# Mutations at a nanobody interface with a bacterial SMI1/KNR4 family protein

The target, a bacterial SMI1/KNR4 family protein: MFKLRSISPNFFDKCIERKVEIKRFDKLPKLDNTYLLFLTKYQEIEVIPDIFLFGYETALNENKYLECNYAEISRYFWNIGRTGQGDEWFLSKIDNIIFYYDHDAGEYTRAGFKTLEINFSQFIQLALLCQDLEHLLDEGRGLADDIKNIFVNSVNSISCNLFNAYPFKYF

The starting nanobody: QVQLQESGGGLVQAGGSLRLSCKASGITVSGKSMTWYRQAPGKERELVALIFGDDFTLTVDSVKGRFTISRDNVQNTVYLEMNNLKPEDTAVYYCNAYDSDLNTRYWGQGTQVTVSS

Predicted starting complex, target first:
Amino acid sequence: MFKLRSISPNFFDKCIERKVEIKRFDKLPKLDNTYLLFLTKYQEIEVIPDIFLFGYETALNENKYLECNYAEISRYFWNIGRTGQGDEWFLSKIDNIIFYYDHDAGEYTRAGFKTLEINFSQFIQLALLCQDLEHLLDEGRGLADDIKNIFVNSVNSISCNLFNAYPFKYF
Amino acid sequence: QVQLQESGGGLVQAGGSLRLSCKASGITVSGKSMTWYRQAPGKERELVALIFGDDFTLTVDSVKGRFTISRDNVQNTVYLEMNNLKPEDTAVYYCNAYDSDLNTRYWGQGTQVTVSS
């Protein structure tokens, strides 16, 4: 229960390949190699409602908008996806760490960015744990305290304090 | 080899100020992701503030506008300016550097900050 899984094969087997792989990277900044593998070979995917990863064309369009309208933010961040409520996930161009932008802070300000202190592979591991929890909740049963503790411990085994850092609480 | 040395901790009354320093050797702080964490007794180590790139900084909500992270690239040192300190800020404060090429985090030994009421 709540087993930490490597993203190959546990994530990529869930992904649908692009019909035409992107072979030229000249429009892409230097980013996490695992993210770039996803972006160039696979279609967009909703891993869970709050973690939707853009495909290539959408990621380019969203980041072109960011570059044109918020150049200082675009210097440091690449928009990789969105939540179910329209907040956004970013990858740092500096150190490949995942950030969350909370639009309750207004349009792209530094105050609206929060970090999970994890890389893309760890972010996917977190998403898969959250997917497991959502499947249990869909069975219609409440969560016993021992189940909650196992989930929290599994999330925090990815990175210390990650359960608290993740903005969406199931309990 | 990489070493981070924190200094500037101590005992201070609530409402007071401290400036923590983290002098780095074996790694250049310029342009790197540099972070202050803290750990209160019985709690997990938590992020307080980070700086990366030339001038991007972030502080967590609990230190909203009270703490400021900065760096001096000439002295190869990162600072945490802490103002309006509260007893809840009592913790060991750690400097951290992340090397994305090696996927490795380097930690200092920490400096104690104690805020008395």

Residues are numbered sequentially along each chain, not by an antibody scheme. The target site combines aromatic and aliphatic residues (Tyr76, Phe77, Ile94, Ile97, Phe99) with acidic Asp95 and Glu117 and basic Arg75, Arg110 and Lys114.

All structures and binding outcomes are computed predictions, not measurements. Each candidate is compared with the parent sequence, the best design so far, and only improvements are carried forward.

## 1. Asp101→Ser and Asn103→Asp

In the nanobody's CDR3 loop, Asp101 has no stable contact and Asn103 grazes target Asn119. Predicted binding is improved, and both mutations are kept. Asp103 hydrogen-bonds to Asn119, while Ser101 stays unengaged. A carboxylate is a good acceptor for an amide, which may explain the gain, although neither mutation is tested alone.

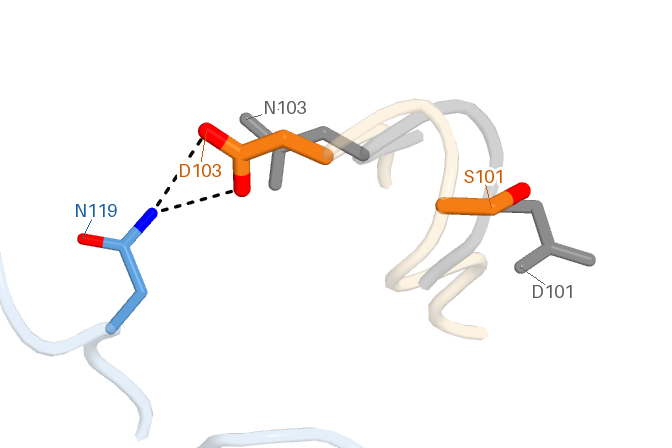
Asn103→Asp and Asp101→Ser with target Asn119, showing old side chains in gray, new ones in orange and target residues in blue. Only one of the repeated predictions is pictured each time, with dashes for its possible hydrogen bonds; the description keeps to bonds found in a majority of the models.

## 2. Ser100→Leu

Ser100 of CDR3 rests against target Asp95. Predicted binding is essentially unchanged, so serine stays. Leucine only brushes target Lys93, Ile94 and Asn96. Changes elsewhere may cancel: binder Arg105 gains a salt bridge to Asp95, but the hydrogen bond to target Asn119 disappears.

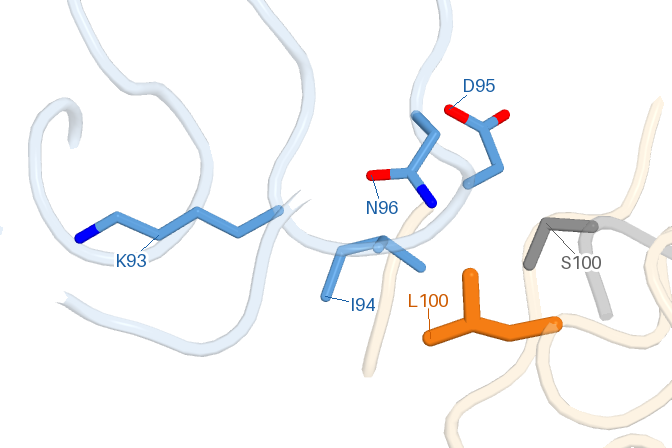
Ser100→Leu with target Lys93, Ile94, Asp95 and Asn96.

## 3. Gly31→Asp and Arg105→His

Gly31 of CDR1 lies just within reach of target Ile94, while Arg105 of CDR3 forms a salt bridge with target Glu117 and hydrogen-bonds to its backbone. The calculation strongly disfavors this candidate and yields no reliable complex. Histidine, shorter and mostly neutral, probably cannot replace arginine's pairing, though the two effects are not separated here.

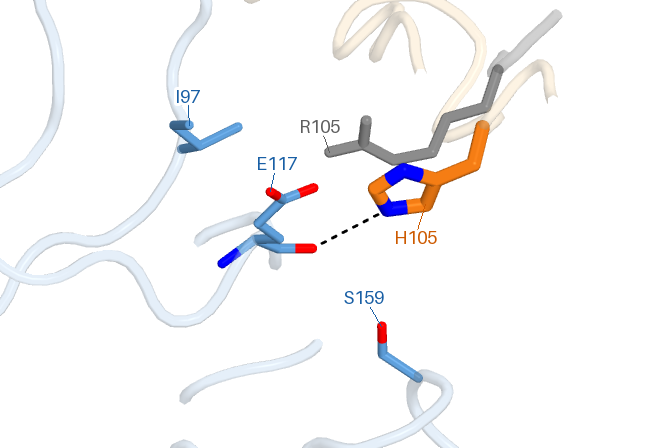
Arg105→His with target Ile97, Glu117 and Ser159.

## 4. Asp54→Pro and Phe56→Leu

In CDR2, Asp54 lightly contacts target Arg75 and Tyr76, and Phe56 lies against target Tyr76, Phe77 and Arg110. This candidate is expected to be a much weaker binder. It cannot be placed with confidence. Proline may distort the loop, leucine may be a poor substitute for the flat ring, or both.

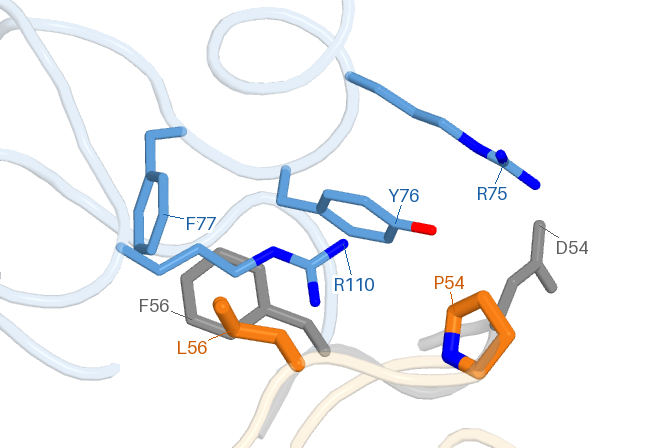
Phe56→Leu and Asp54→Pro with target Arg75, Tyr76, Phe77 and Arg110.

## 5. Thr28→Ser and Gly31→Arg

Both positions belong to CDR1, where Thr28 has no lasting partner and Gly31 scarcely meets target Ile94. The pair is predicted to bind better and enters the parent sequence. Ser28 and Arg31 are as peripheral as their predecessors, so the contacts do not explain the gain.

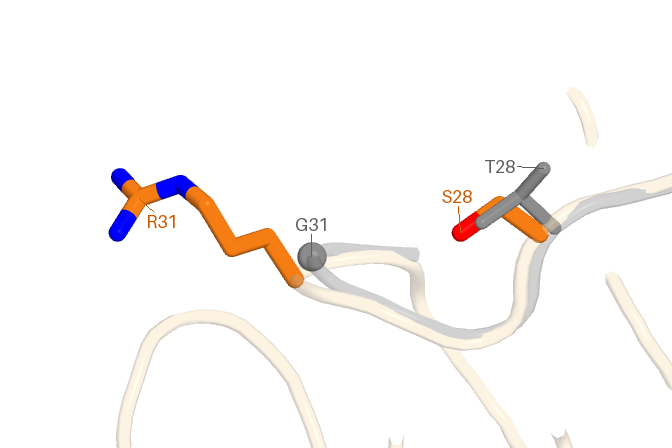
Gly31→Arg and Thr28→Ser, with no target residue close enough to draw.

## 6. Asp55→Glu and Tyr98→Gln

Asp55 of CDR2 hydrogen-bonds to target Tyr76 and pairs with target Arg110; Tyr98 of CDR3 leans on target Asp95 and Ile97. Predicted binding is sharply reduced, and no dependable pose emerges. The longer acid may misalign its polar contacts, and glutamine lacks tyrosine's broad packing surface. Either could be responsible.

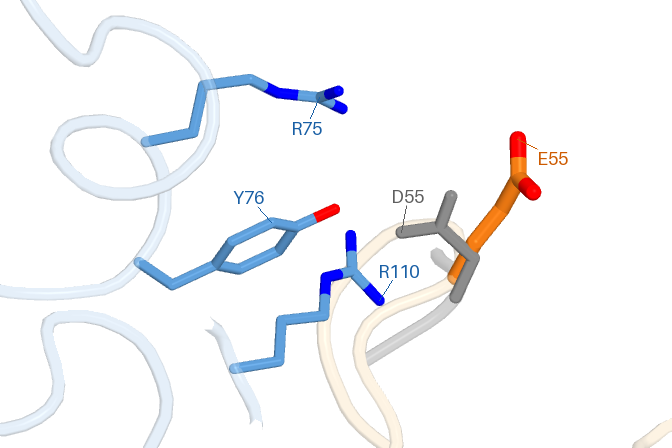
Asp55→Glu with target Arg75, Tyr76 and Arg110.

## 7. Ser33→Arg and Asp54→Glu

Ser33 of CDR1 hydrogen-bonds to target Asp95. In the current parent sequence, Asp54 makes a salt bridge with target Arg75 and a backbone hydrogen bond with Tyr76. The calculation favors the candidate, and both mutations are retained.

Arg33 forms salt bridges with target Asp95 and Glu117, hydrogen-bonds to Thr115 and lies along Ile97 and Phe99. Glu54 preserves the Arg75 pairing. Arginine's long aliphatic stem and charged tip suit a hydrophobic patch flanked by acids, making it the likelier contributor, although its effect is not isolated.

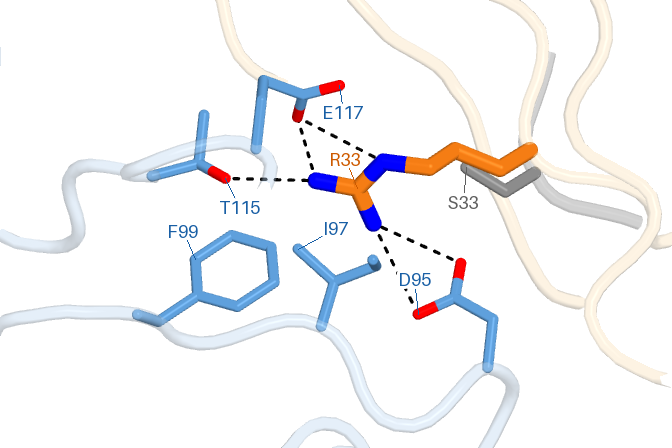
Ser33→Arg with target Asp95, Ile97, Phe99, Thr115 and Glu117.

## 8. Ser30→Glu

Ser30 of CDR1 makes no persistent contact with the target. The candidate is predicted to bind about as well as the parent sequence, which stands. Glutamate also finds no partner, consistent with a position outside the interface.

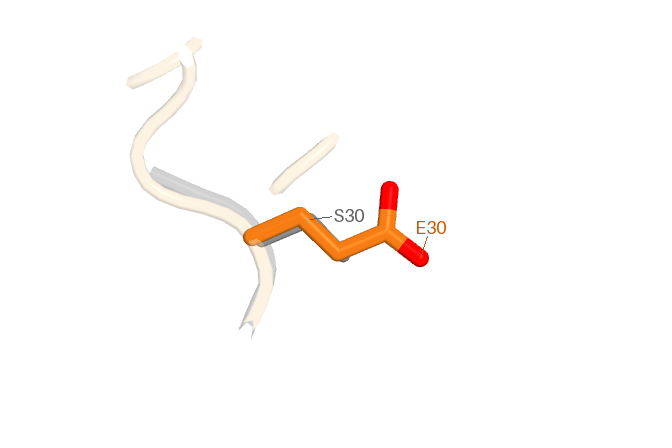
Ser30→Glu, with no target residue near enough to show.

## 9. Arg31→Asp

Arg31 of CDR1 only skims target Ile94. With aspartate, the nanobody is expected to be a stronger binder, and the mutation is adopted. Asp31 has no steady contact, leaving the gain unexplained. Its acceptance here suggests that Arg105→His was the damaging mutation in candidate 3.

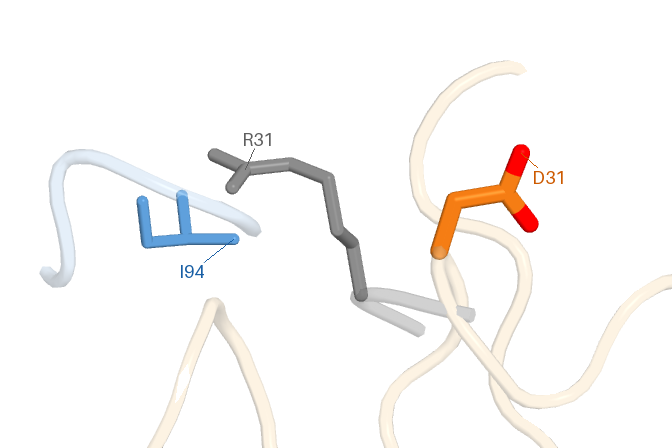
Arg31→Asp with target Ile94.

## 10. Phe52→Asp and Asp103→Gly

Phe52 of CDR2 nestles among target Tyr76, Phe77, Ile94 and Phe99, while Asp103 hydrogen-bonds to target Asn119. The candidate is predicted to bind far worse. Asp52 keeps only the Ile94 packing and approaches the like-charged target Asp95; Gly103 loses the hydrogen bond. Placing a charge in this hydrophobic cluster is probably costly, and the lost bond may add to the penalty.

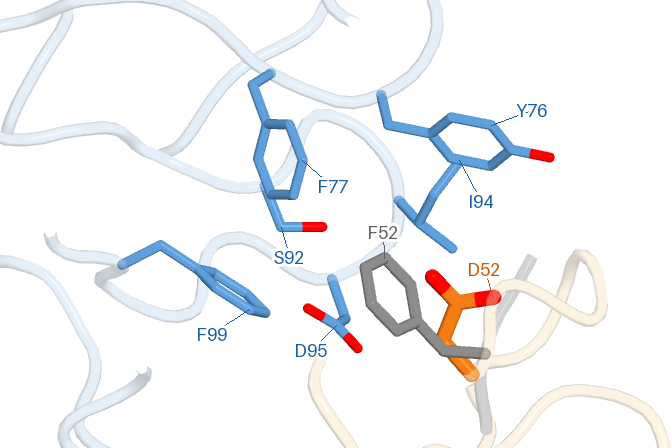
Phe52→Asp with target Tyr76, Phe77, Ile94, Asp95 and Phe99.

## 11. Gly53→Leu and Tyr98→Phe

Gly53 of CDR2 has marginal contact with target Tyr76 and Ile94, and Tyr98 covers target Asp95 and Ile97. Predicted binding is greatly reduced. Leu53 packs against Ile94 and Phe98 keeps tyrosine's partners, but binder Arg33, Phe52 and Asp55 lose contacts with target Thr115, Phe77 and Arg75, respectively. Added bulk may displace CDR2, although a role for the missing hydroxyl cannot be excluded.

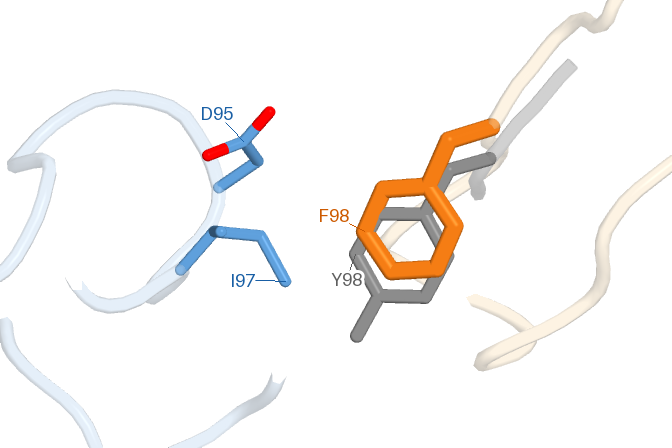
Tyr98→Phe with target Asp95 and Ile97.

## 12. Tyr98→Ile

The same CDR3 tyrosine, lying against target Asp95 and Ile97, now changes alone. This mutation is heavily disfavored by the calculation. Ile98 makes no stable contact, and binder Arg33 loses its packing on target Asp95 and Phe99 and its bond to Thr115. The ring thus appears both to reach the target and to support Arg33, as a shorter, branched side chain may not.

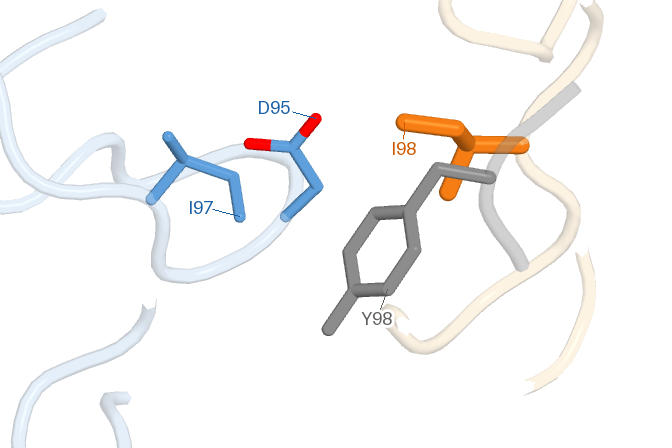
Tyr98→Ile with target Asp95 and Ile97.

## 13. Arg33→Phe

Arg33 links target Asp95 and Glu117 while also contacting Ile97, Phe99 and Thr115. Phenylalanine is expected to give a far weaker binder. No trustworthy pose is found. The ring offers neither charge nor hydrogen bonding, suggesting that hydrophobic bulk alone is insufficient between these acids.

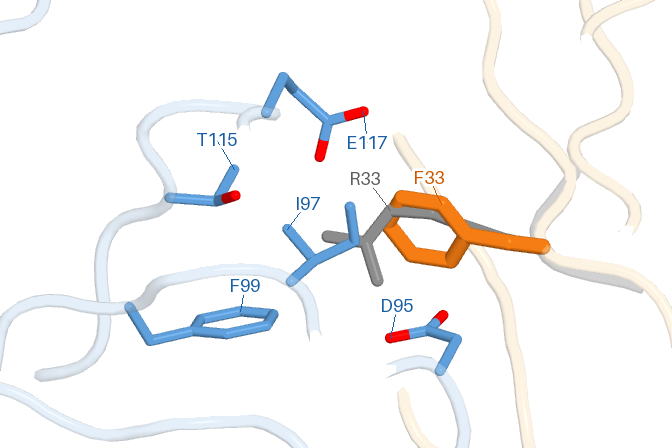
Arg33→Phe, laid onto the parent sequence's pose, with target Asp95, Ile97, Phe99, Thr115 and Glu117.

## 14. Phe52→Tyr and Glu54→Asp

Phe52 occupies the target's hydrophobic cluster, and Glu54 pairs with target Arg75 and makes a backbone hydrogen bond with Tyr76. Predicted binding falls steeply. Tyr52 gains hydrogen bonds to target Ser92 and Asp95 but leaves Phe77, and Asp54 keeps only the salt bridge. Binder Arg33 loses its contacts with target Ile97, Phe99 and Thr115. The hydroxyl may gain its bonds at the expense of Arg33's fit, though the shorter acid could also contribute.

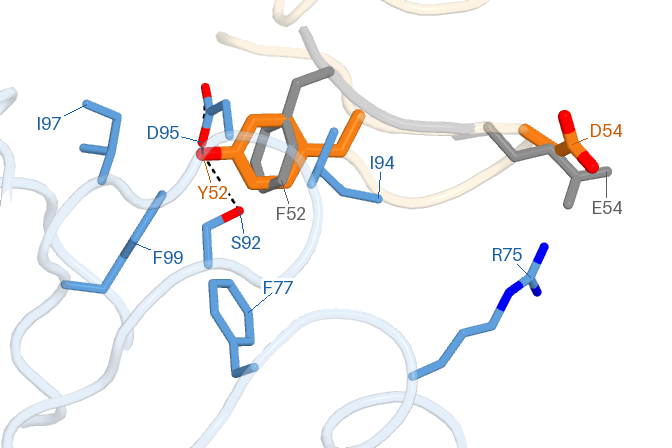
Phe52→Tyr and Glu54→Asp with target Arg75, Phe77, Ser92, Asp95 and Phe99.

## 15. Phe52→Trp and Glu54→Arg

These CDR2 residues again start against the hydrophobic cluster and target Arg75, respectively. The candidate is predicted to bind much worse, and its placement is uncertain. Tryptophan may be too large for the cluster, while arginine would put a positive charge near Arg75; their effects cannot be separated.

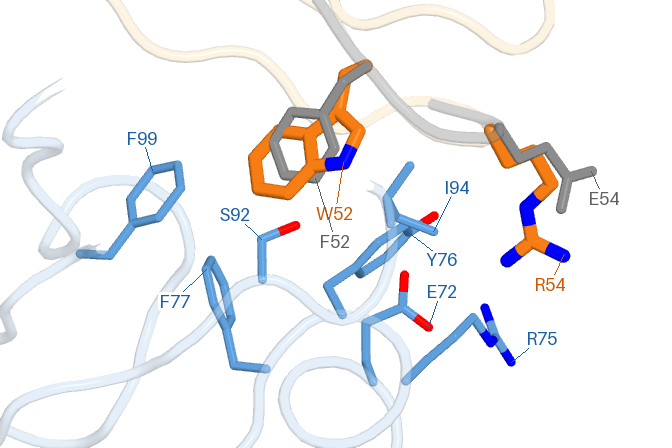
Phe52→Trp and Glu54→Arg with target Arg75, Tyr76, Phe77, Ile94 and Phe99.

## What the predictions favor

Candidate 9 is the best design, predicted to bind far better than the start, with a confidently modeled interface. It carries Thr28→Ser, Gly31→Asp, Ser33→Arg, Asp54→Glu, Asp101→Ser and Asn103→Asp.

Its sequence: QVQLQESGGGLVQAGGSLRLSCKASGISVSDKRMTWYRQAPGKERELVALIFGEDFTLTVDSVKGRFTISRDNVQNTVYLEMNNLKPEDTAVYYCNAYDSSLDTRYWGQGTQVTVSS

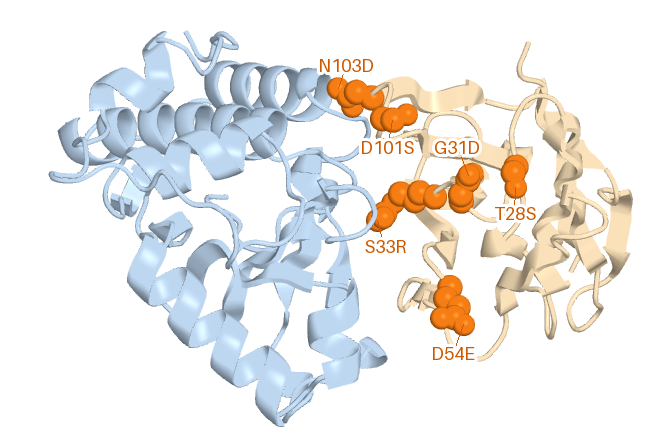
The final complex, with the target in pale blue, the nanobody in pale orange and side chains differing from the start as orange spheres.

The predictions favor an aromatic core bordered by complementary charges. Binder Phe52 and Phe56 pack around target Tyr76 and Phe77, while Tyr98 covers target Asp95 and Ile97. Arginines at binder positions 33 and 105 engage target Glu117, with Arg33 also reaching Asp95. Binder Glu54 and Asp55 meet the basic patch of target Arg75 and Arg110, and Asp103 supplies an acceptor for target Asn119.

The calculations disfavor phenylalanine at binder position 33 and isoleucine at 98. Paired mutations also caution against charge or extra bulk at 52, a large residue at 53, proline or a positive charge at 54, and loss of Arg105. Positions 28, 30, 31, 100 and 101 appear more tolerant. A new contact seems worthwhile only if it leaves Arg33 and the CDR2 packing in place.